# Substitutions in a minibinder against a Cellulomonas YdhG-like protein

The target is a YdhG-like domain-containing protein from an unclassified Cellulomonas.

Target sequence: MASIADPARRQDARTLIELIGRVTGEPPVLWGTSVVGFGHHTYRYPSGLQEDTAAIAFAPKKADTTLYLIDGADGYRAMLVPLGPHKISKGSLHLKRLVDVDLEVLAELVRLSYAAVRRLA

Starting binder sequence: MSLEELLRALGFPARDFERVEGGDFDLQDFFFLAEEAYEYILRHAENREEALRELRRNVRRTYESFLREERRR

A model of the two together, with the target as the first chain:
Amino acid sequence: MASIADPARRQDARTLIELIGRVTGEPPVLWGTSVVGFGHHTYRYPSGLQEDTAAIAFAPKKADTTLYLIDGADGYRAMLVPLGPHKISKGSLHLKRLVDVDLEVLAELVRLSYAAVRRLA
Amino acid sequence: MSLEELLRALGFPARDFERVEGGDFDLQDFFFLAEEAYEYILRHAENREEALRELRRNVRRTYESFLREERRR
């Protein structure tokens, strides 16, 4: 459960909306209760089922802010070295606070991931 | 901006405001994110009206799910 009453965490969410919106040209859209997404991506399962999701998204969580990358996070490890404090898991990047992060590096990650996801369509 | 002001700006009827009471922390976080999205759209979106219509649909869907979870069980 995220605490967004903290002004600093509220600013981080605001900063991400502005950054991703600027880089992608997409308006923010809410997916469920806690995910802010940008763009659109449809995955078709072998069964014929389709699943819609944002092309790139983030969620403020209690411990951190999670950025979701459809094309995975592992391929970006080298470019993320100068980013500042972070953790990478399967398809996500975890950031404690954006004040500790190089926003130019983050914007480039967003640009590359969004472009890659657009090519998967 | 208050929750009531946000809901009114998104076009929800005033009666729905009376059913939104504090308590669920996730719902409060949801409305904060909705407010930030709303403000971004007003300042930056190229097609503001379309973006606001989509945001309103998202908020309505989530709010209606919350009301269903307020079941008496």

All structures and binding effects described here are computed, and none has been measured.

## 1. Glu36Gly and Asn58Gln

Together, Glu36Gly and Asn58Gln are predicted to be harmless, with no real gain. Binder position 36 loses its salt bridge to target Arg14, but the binder's Glu35 and Glu39 now pair with that arginine, which may compensate. Gln58 rests on target Val29, giving up Asn58's packing and backbone hydrogen bond with target Leu30. The starting design remains the parent, the best design so far and the basis of the next mutant.

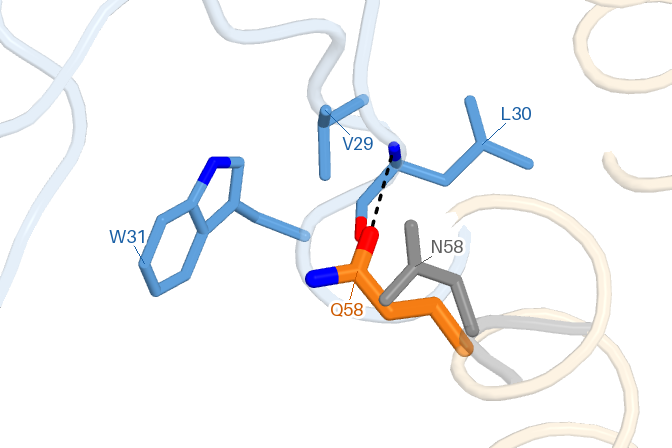
Asn58Gln, with the old side chain in gray, the new one in orange, and target Val29, Leu30 and Trp31 in blue. The close-ups each come from a single predicted structure, whose polar contacts are dashed; a bond that most other predictions lack is treated as absent in the text.

## 2. Phe32Asn and Ala37Gln

With Phe32Asn and Ala37Gln, predicted affinity falls sharply. In the parent, Phe32 lies against target Ile4 and Arg10, and Ala37 against target Pro28. The mutant cannot be placed reliably on the target. Losing an aromatic surface and crowding a small site with a polar side chain are both plausible causes.

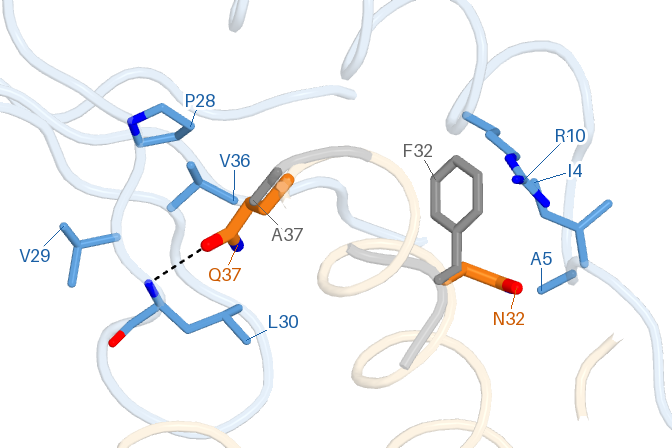
Phe32Asn and Ala37Gln, shown with target residues including Ile4, Arg10 and Pro28.

## 3. Ala51Ile and Glu54Phe

The mutant carrying Ala51Ile and Glu54Phe is far inferior by the score. The parent's Ala51 and Glu54, both in helix 4, meet target Pro27 and Val29 respectively. The bulkier replacements may not fit there, although the modelled complex is too uncertain to show what happens.

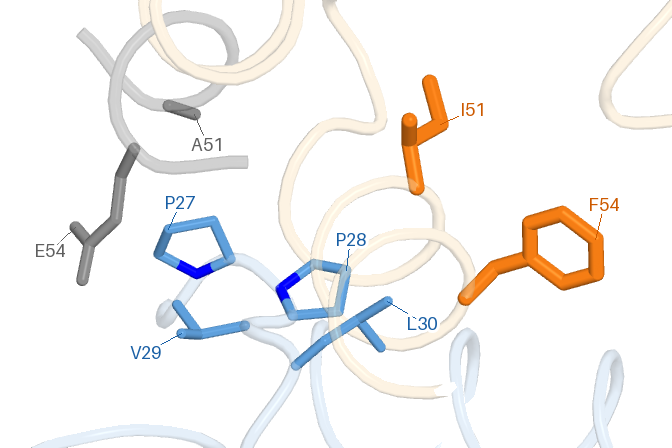
Ala51Ile and Glu54Phe laid onto the parent's pose, beside target Pro27, Pro28, Val29 and Leu30.

## 4. Phe25Glu and Glu36Leu

Phe25Glu and Glu36Leu are predicted to strengthen binding greatly. Both sit in binder helix 3. Glu36 touches and forms a salt bridge with target Arg14, whereas Leu36 spreads across Ala13, Arg14 and Ile17 on the target helix. Position 25 moves its contact from target Ala2 to Ser3, and binder Phe66 reaches target Thr33.

Leucine plausibly suits a patch made of two nonpolar residues and an arginine's aliphatic stem, but the two substitutions are not tested separately. This mutant becomes the parent.

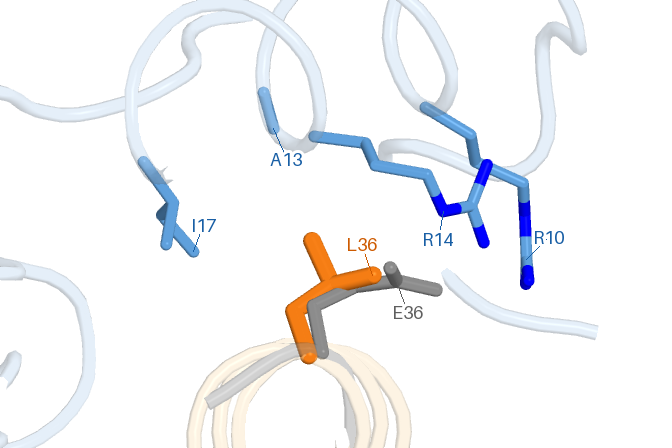
Glu36Leu with target Arg10, Ala13, Arg14 and Ile17.

## 5. Val59Arg

The modelled interaction gets much weaker with Val59Arg. Val59, in binder helix 4, only grazes target Leu30, and arginine adds just a faint contact with target Gly32. The binder shifts, and its Thr62 and Phe66 both leave target Thr33. A long, charged side chain may disturb how this helix is seated.

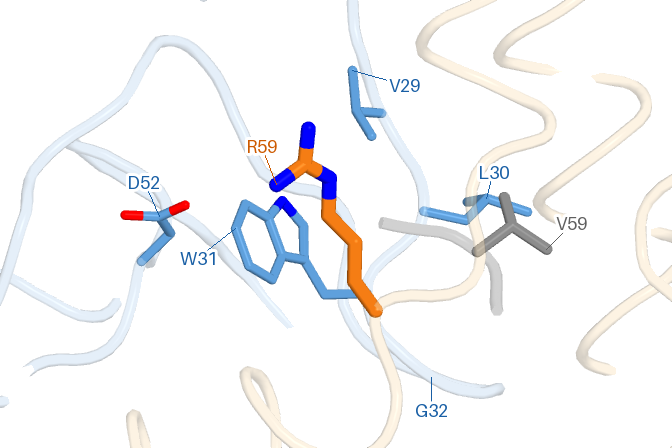
Val59Arg, with the parent laid onto the new pose, near target Leu30, Trp31, Gly32 and Asp52.

## 6. Asp29Phe and Glu46Arg

Predicted affinity rises with Asp29Phe and Glu46Arg. In helix 3, binder Asp29 touches target Ser3 and Ile4 and hydrogen-bonds to the Ile4 backbone. Phe29 instead lies against target Arg9, Arg10 and Pro60, whose side chains offer good surfaces for an aromatic ring. Binder Tyr40 and Thr62 also gain hydrogen bonds to the backbone of target Gly21 and Gly32 respectively.

Binder position 46 is in a loop and makes no lasting target contact in either form. Phe29 is therefore the likelier contributor, though a longer-range charge effect is possible. Both substitutions are carried forward.

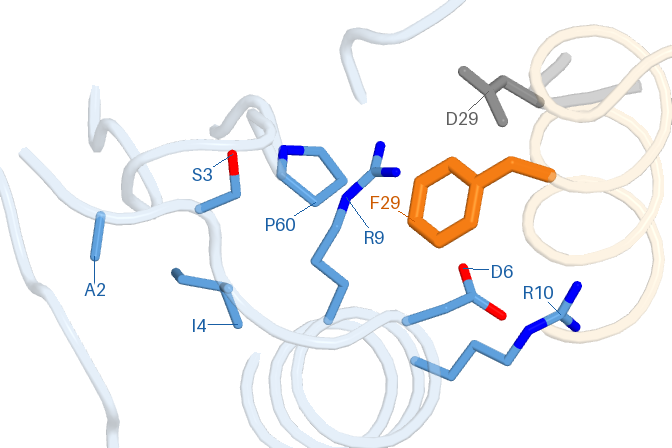
Asp29Phe among target residues including Ser3, Ile4, Arg9, Arg10 and Pro60.

## 7. Phe30Tyr

Phe30Tyr is superior to the parent by the score. Either ring, projecting from binder helix 3, covers target Leu30 and Thr33, and the only contact change is that binder Tyr40 leaves target Glu18. The hydroxyl may suit the polar loop around Thr33, but no new hydrogen bond appears and the contacts do not explain the gain. This mutant is the new parent.

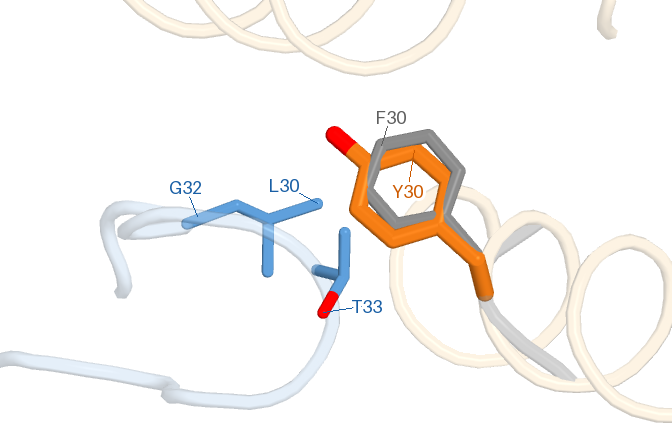
Phe30Tyr beside target Leu30, Gly32 and Thr33.

## 8. Leu55Lys and Val59Ser

Leu55Lys with Val59Ser is predicted to be very harmful. The parent's Leu55 presses against target Leu30, with Val59 at the edge of that contact, while the mutant has no dependable bound arrangement. Making both residues polar probably removes a hydrophobic face from helix 4.

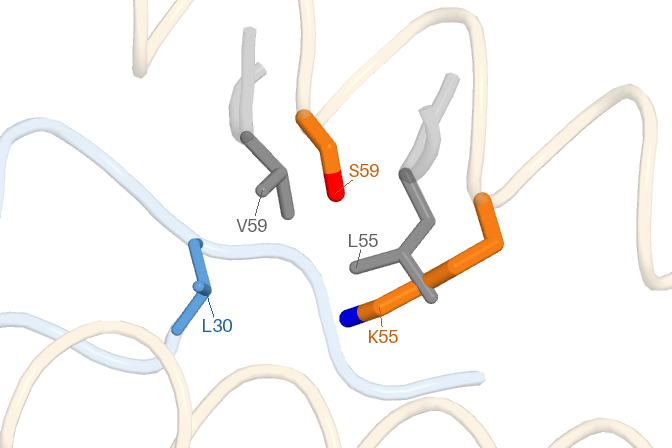
Leu55Lys and Val59Ser with target Leu30.

## 9. Leu36Pro

Leu36Pro is predicted to weaken binding severely. Proline still meets target Arg14 and Ile17 but loses Ala13, and binder Phe29 leaves target Arg9 and Arg10 for Ile4. Proline lacks the amide hydrogen needed for a helical hydrogen bond, so distortion of helix 3 could explain changes this far from the substitution.

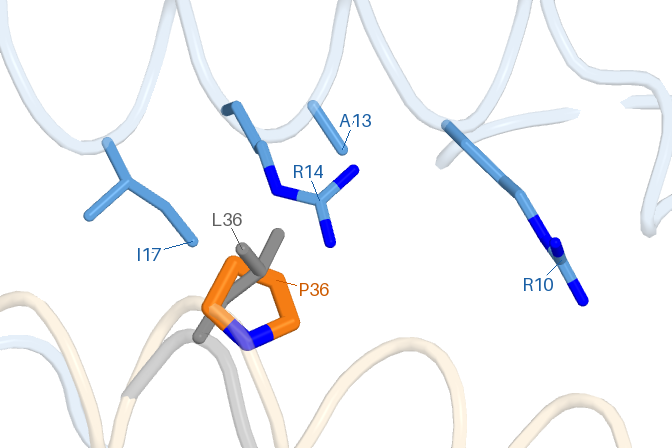
Leu36Pro next to target Arg10, Ala13, Arg14 and Ile17.

## 10. Tyr30His and Phe32Met

With Tyr30His and Phe32Met, the modelled interaction gets weaker. Binder His30 gains a hydrogen bond to the backbone of target Thr33 but no longer covers target Leu30. Met32 keeps the contact with target Arg10, while binder Phe29 loses that arginine and Leu36 loses target Ile17. The new polar contact apparently does not make up for the lost packing.

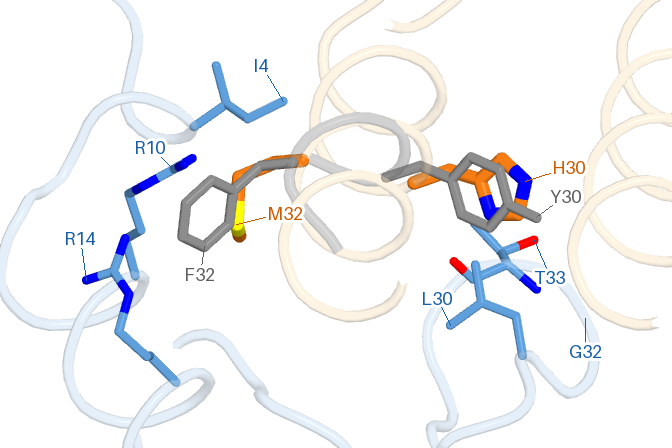
Tyr30His and Phe32Met with target residues including Arg10, Leu30 and Thr33.

## 11. Leu55Phe

Predicted affinity falls with Leu55Phe. The binder's leucine sits firmly on target Leu30, whereas phenylalanine only brushes it. A new hydrogen bond from binder Glu54 to target His40 does not offset the change. Both side chains are hydrophobic, so shape seems to matter here.

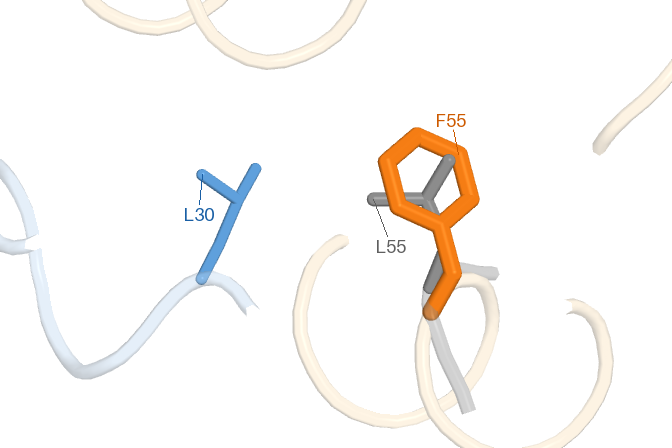
Leu55Phe beside target Leu30.

## 12. Asp26Trp and Gln28Asp

The combination of Asp26Trp and Gln28Asp is markedly inferior by the score. Binder Asp26 forms a salt bridge with target Lys62, which tryptophan trades for contact with target Ile4. Position 28, also in helix 3, scarcely reaches target Arg10 before or after. The lost charge pair is a reasonable suspect, though its effect is not isolated.

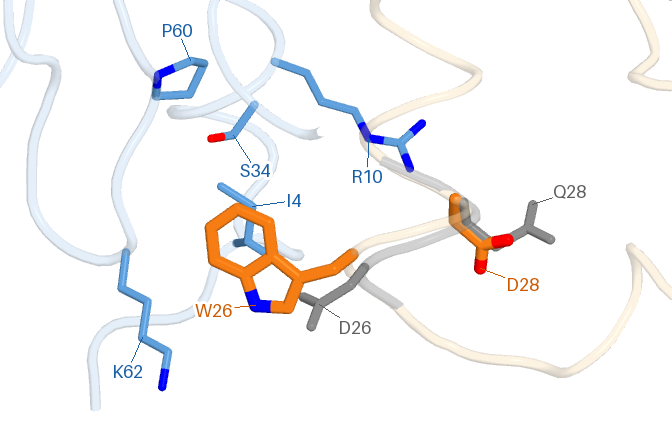
Asp26Trp and Gln28Asp with target Ile4, Arg10, Ser34, Pro60 and Lys62.

## 13. Phe32Glu and Glu54Ile

Phe32Glu and Glu54Ile are predicted to weaken binding greatly. Despite its complementary charge, binder Glu32 makes only marginal contact with target Arg10, where the phenylalanine rests in the parent. Ile54 loses the contact with target Val29. The binder moves, drawing Phe29 off target Arg10 and Leu36 off target Ala13. Either substitution could be responsible.

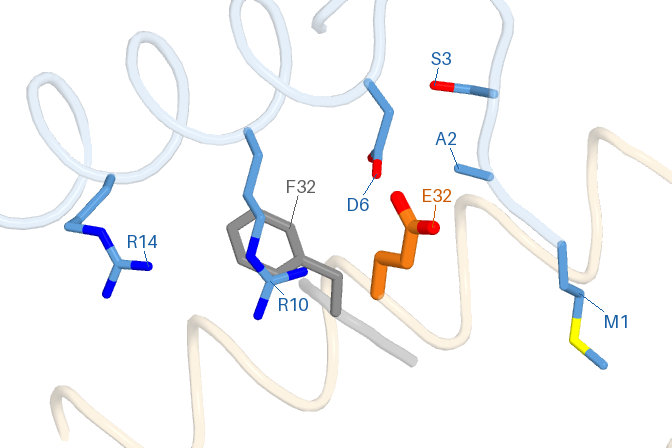
Phe32Glu near target residues including Ser3, Asp6, Arg10 and Arg14.

## 14. Tyr30Ile and Phe32Asp

Predicted affinity falls steeply with Tyr30Ile and Phe32Asp. Binder Ile30 keeps target Thr33 but loses target Leu30. Asp32 touches target Ile4 and forms a salt bridge with target Arg10, while binder Phe29 leaves Arg9 and Arg10. The salt bridge seems a poor exchange for the aromatic packing lost across these sites.

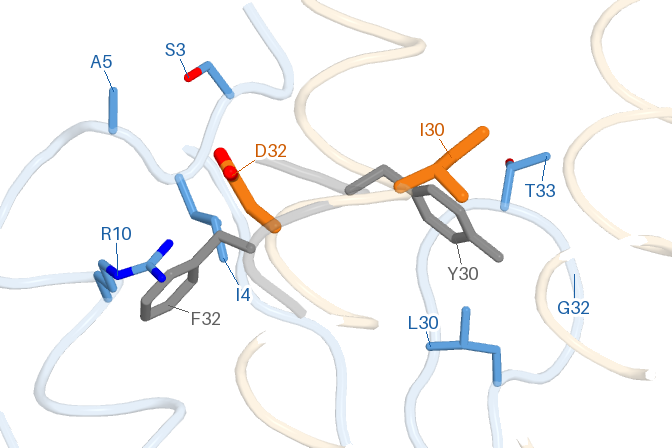
Tyr30Ile and Phe32Asp with target residues including Ile4, Arg10, Leu30 and Thr33.

## 15. Ala37Phe and Asn58Ser

Ala37Phe together with Asn58Ser is predicted to be strongly harmful. Binder Ala37 touches only target Pro28, and phenylalanine extends to Val29, Leu30 and Val36 as well. However, the binder shifts and its Phe29 loses target Arg9 and Arg10. The shorter Ser58 also drops the hydrogen bond to the backbone of target Leu30. The ring may act as a wedge, the missing bond may loosen helix 4, or both.

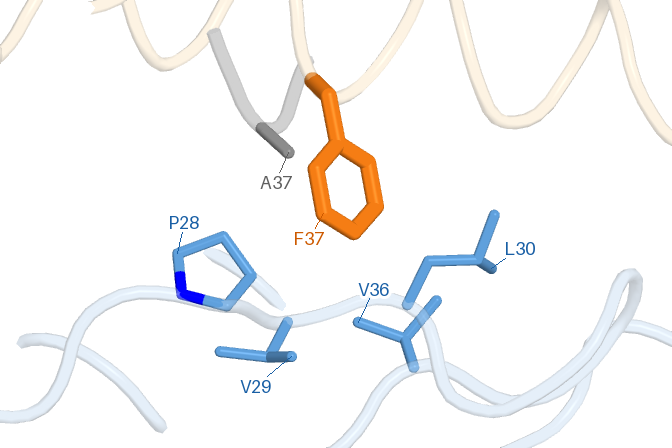
Ala37Phe with target Pro28, Val29, Leu30 and Val36.

## 16. Val59Phe

Val59Phe makes the modelled interaction far weaker. Valine's light touch on target Leu30 disappears, and the ring finds no stable target partner. The binder repositions, with Ala51 leaving target Pro27 and Phe29 leaving target Arg9. As with arginine here, extra bulk may upset the packing of the binder's own helices.

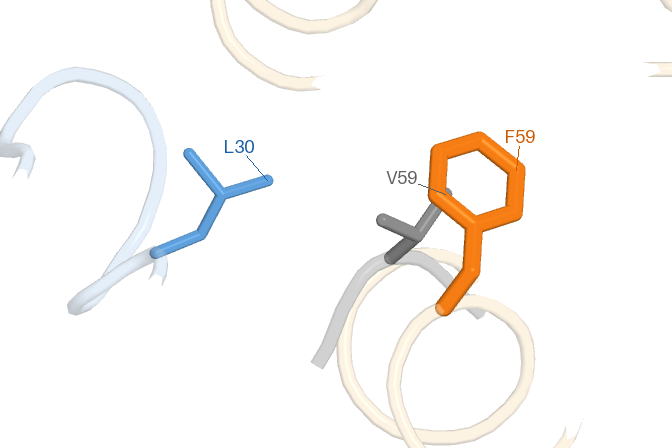
Val59Phe shown with target Leu30.

## 17. Phe32Asn and Glu39Leu

The mutant with Phe32Asn and Glu39Leu is much inferior by the score. In the parent, Phe32 lies on target Arg10 and Glu39 only skims target Arg14. No trustworthy complex emerges for the mutant. Mutant 2 behaves the same way, which points to the shared Phe32Asn without proving it the cause. The parent is retained.

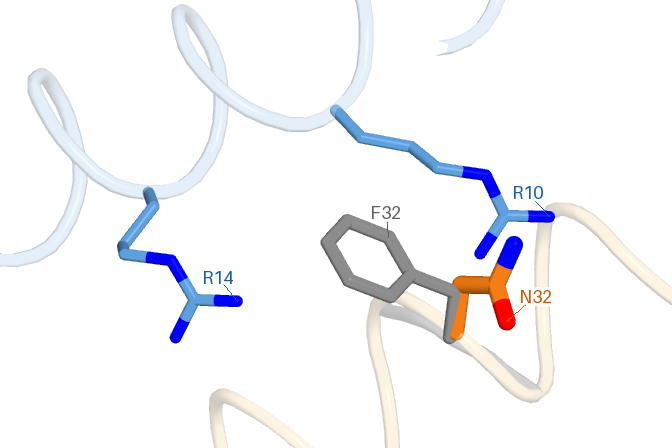
Phe32Asn laid onto the parent's pose, with target Arg10 and Arg14.

## The resulting design

The best design overall is mutant 7, which carries Phe25Glu, Asp29Phe, Phe30Tyr, Glu36Leu and Glu46Arg. It is predicted to bind far more strongly than the starting design, and its interface is modelled with confidence.

Final binder sequence: MSLEELLRALGFPARDFERVEGGDEDLQFYFFLAELAYEYILRHARNREEALRELRRNVRRTYESFLREERRR

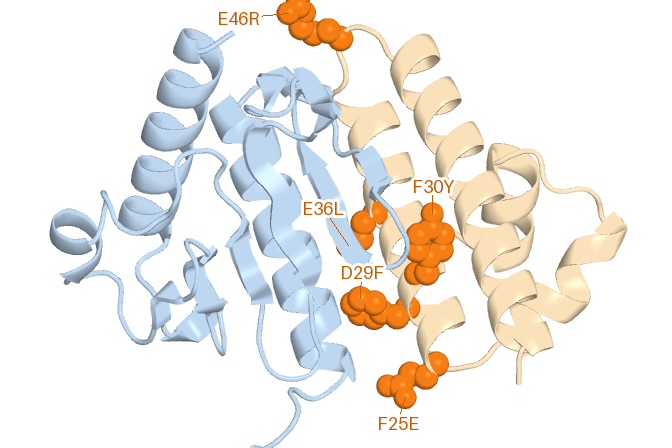
The whole final complex, with the target in pale blue, the binder in pale orange, and side chains that differ from the start as orange spheres.

## What this target wants from a binder

The predictions favor a largely aromatic and aliphatic face on binder helix 3, even opposite the target's arginines. Phe29 covers target Arg9, Arg10 and Pro60, Phe32 adds to the cover of Arg10, and Leu36 spans target Ala13, Arg14 and Ile17. At binder position 30, tyrosine is preferred to phenylalanine against target Leu30 and Thr33. Two untested binder residues also line this face: Leu33 on target Val36 and Pro60, and Tyr40 on target Ile17, Gly21 and Pro28. At the edge, binder Glu25 and Asp26 pair with target Lys62, although Glu25 also lies near the like charge of target Asp6.

On helix 4, the models favor leucine at 55 against target Leu30 and a compact valine at 59. Binder Asn58 and Thr62 hydrogen-bond to the target backbone at Leu30 and Gly32, and Phe66 rests on target Thr33. Paired substitutions suggest keeping alanine at 37 and 51, opposite the target's prolines, and glutamate at 54.

The predictions argue most directly against proline at binder position 36, phenylalanine at 55 and large side chains at 59. Every replacement of Phe32 also loses ground, though always alongside a second substitution. An added salt bridge or hydrogen bond is not predicted to pay when it comes at the cost of well-fitted nonpolar packing.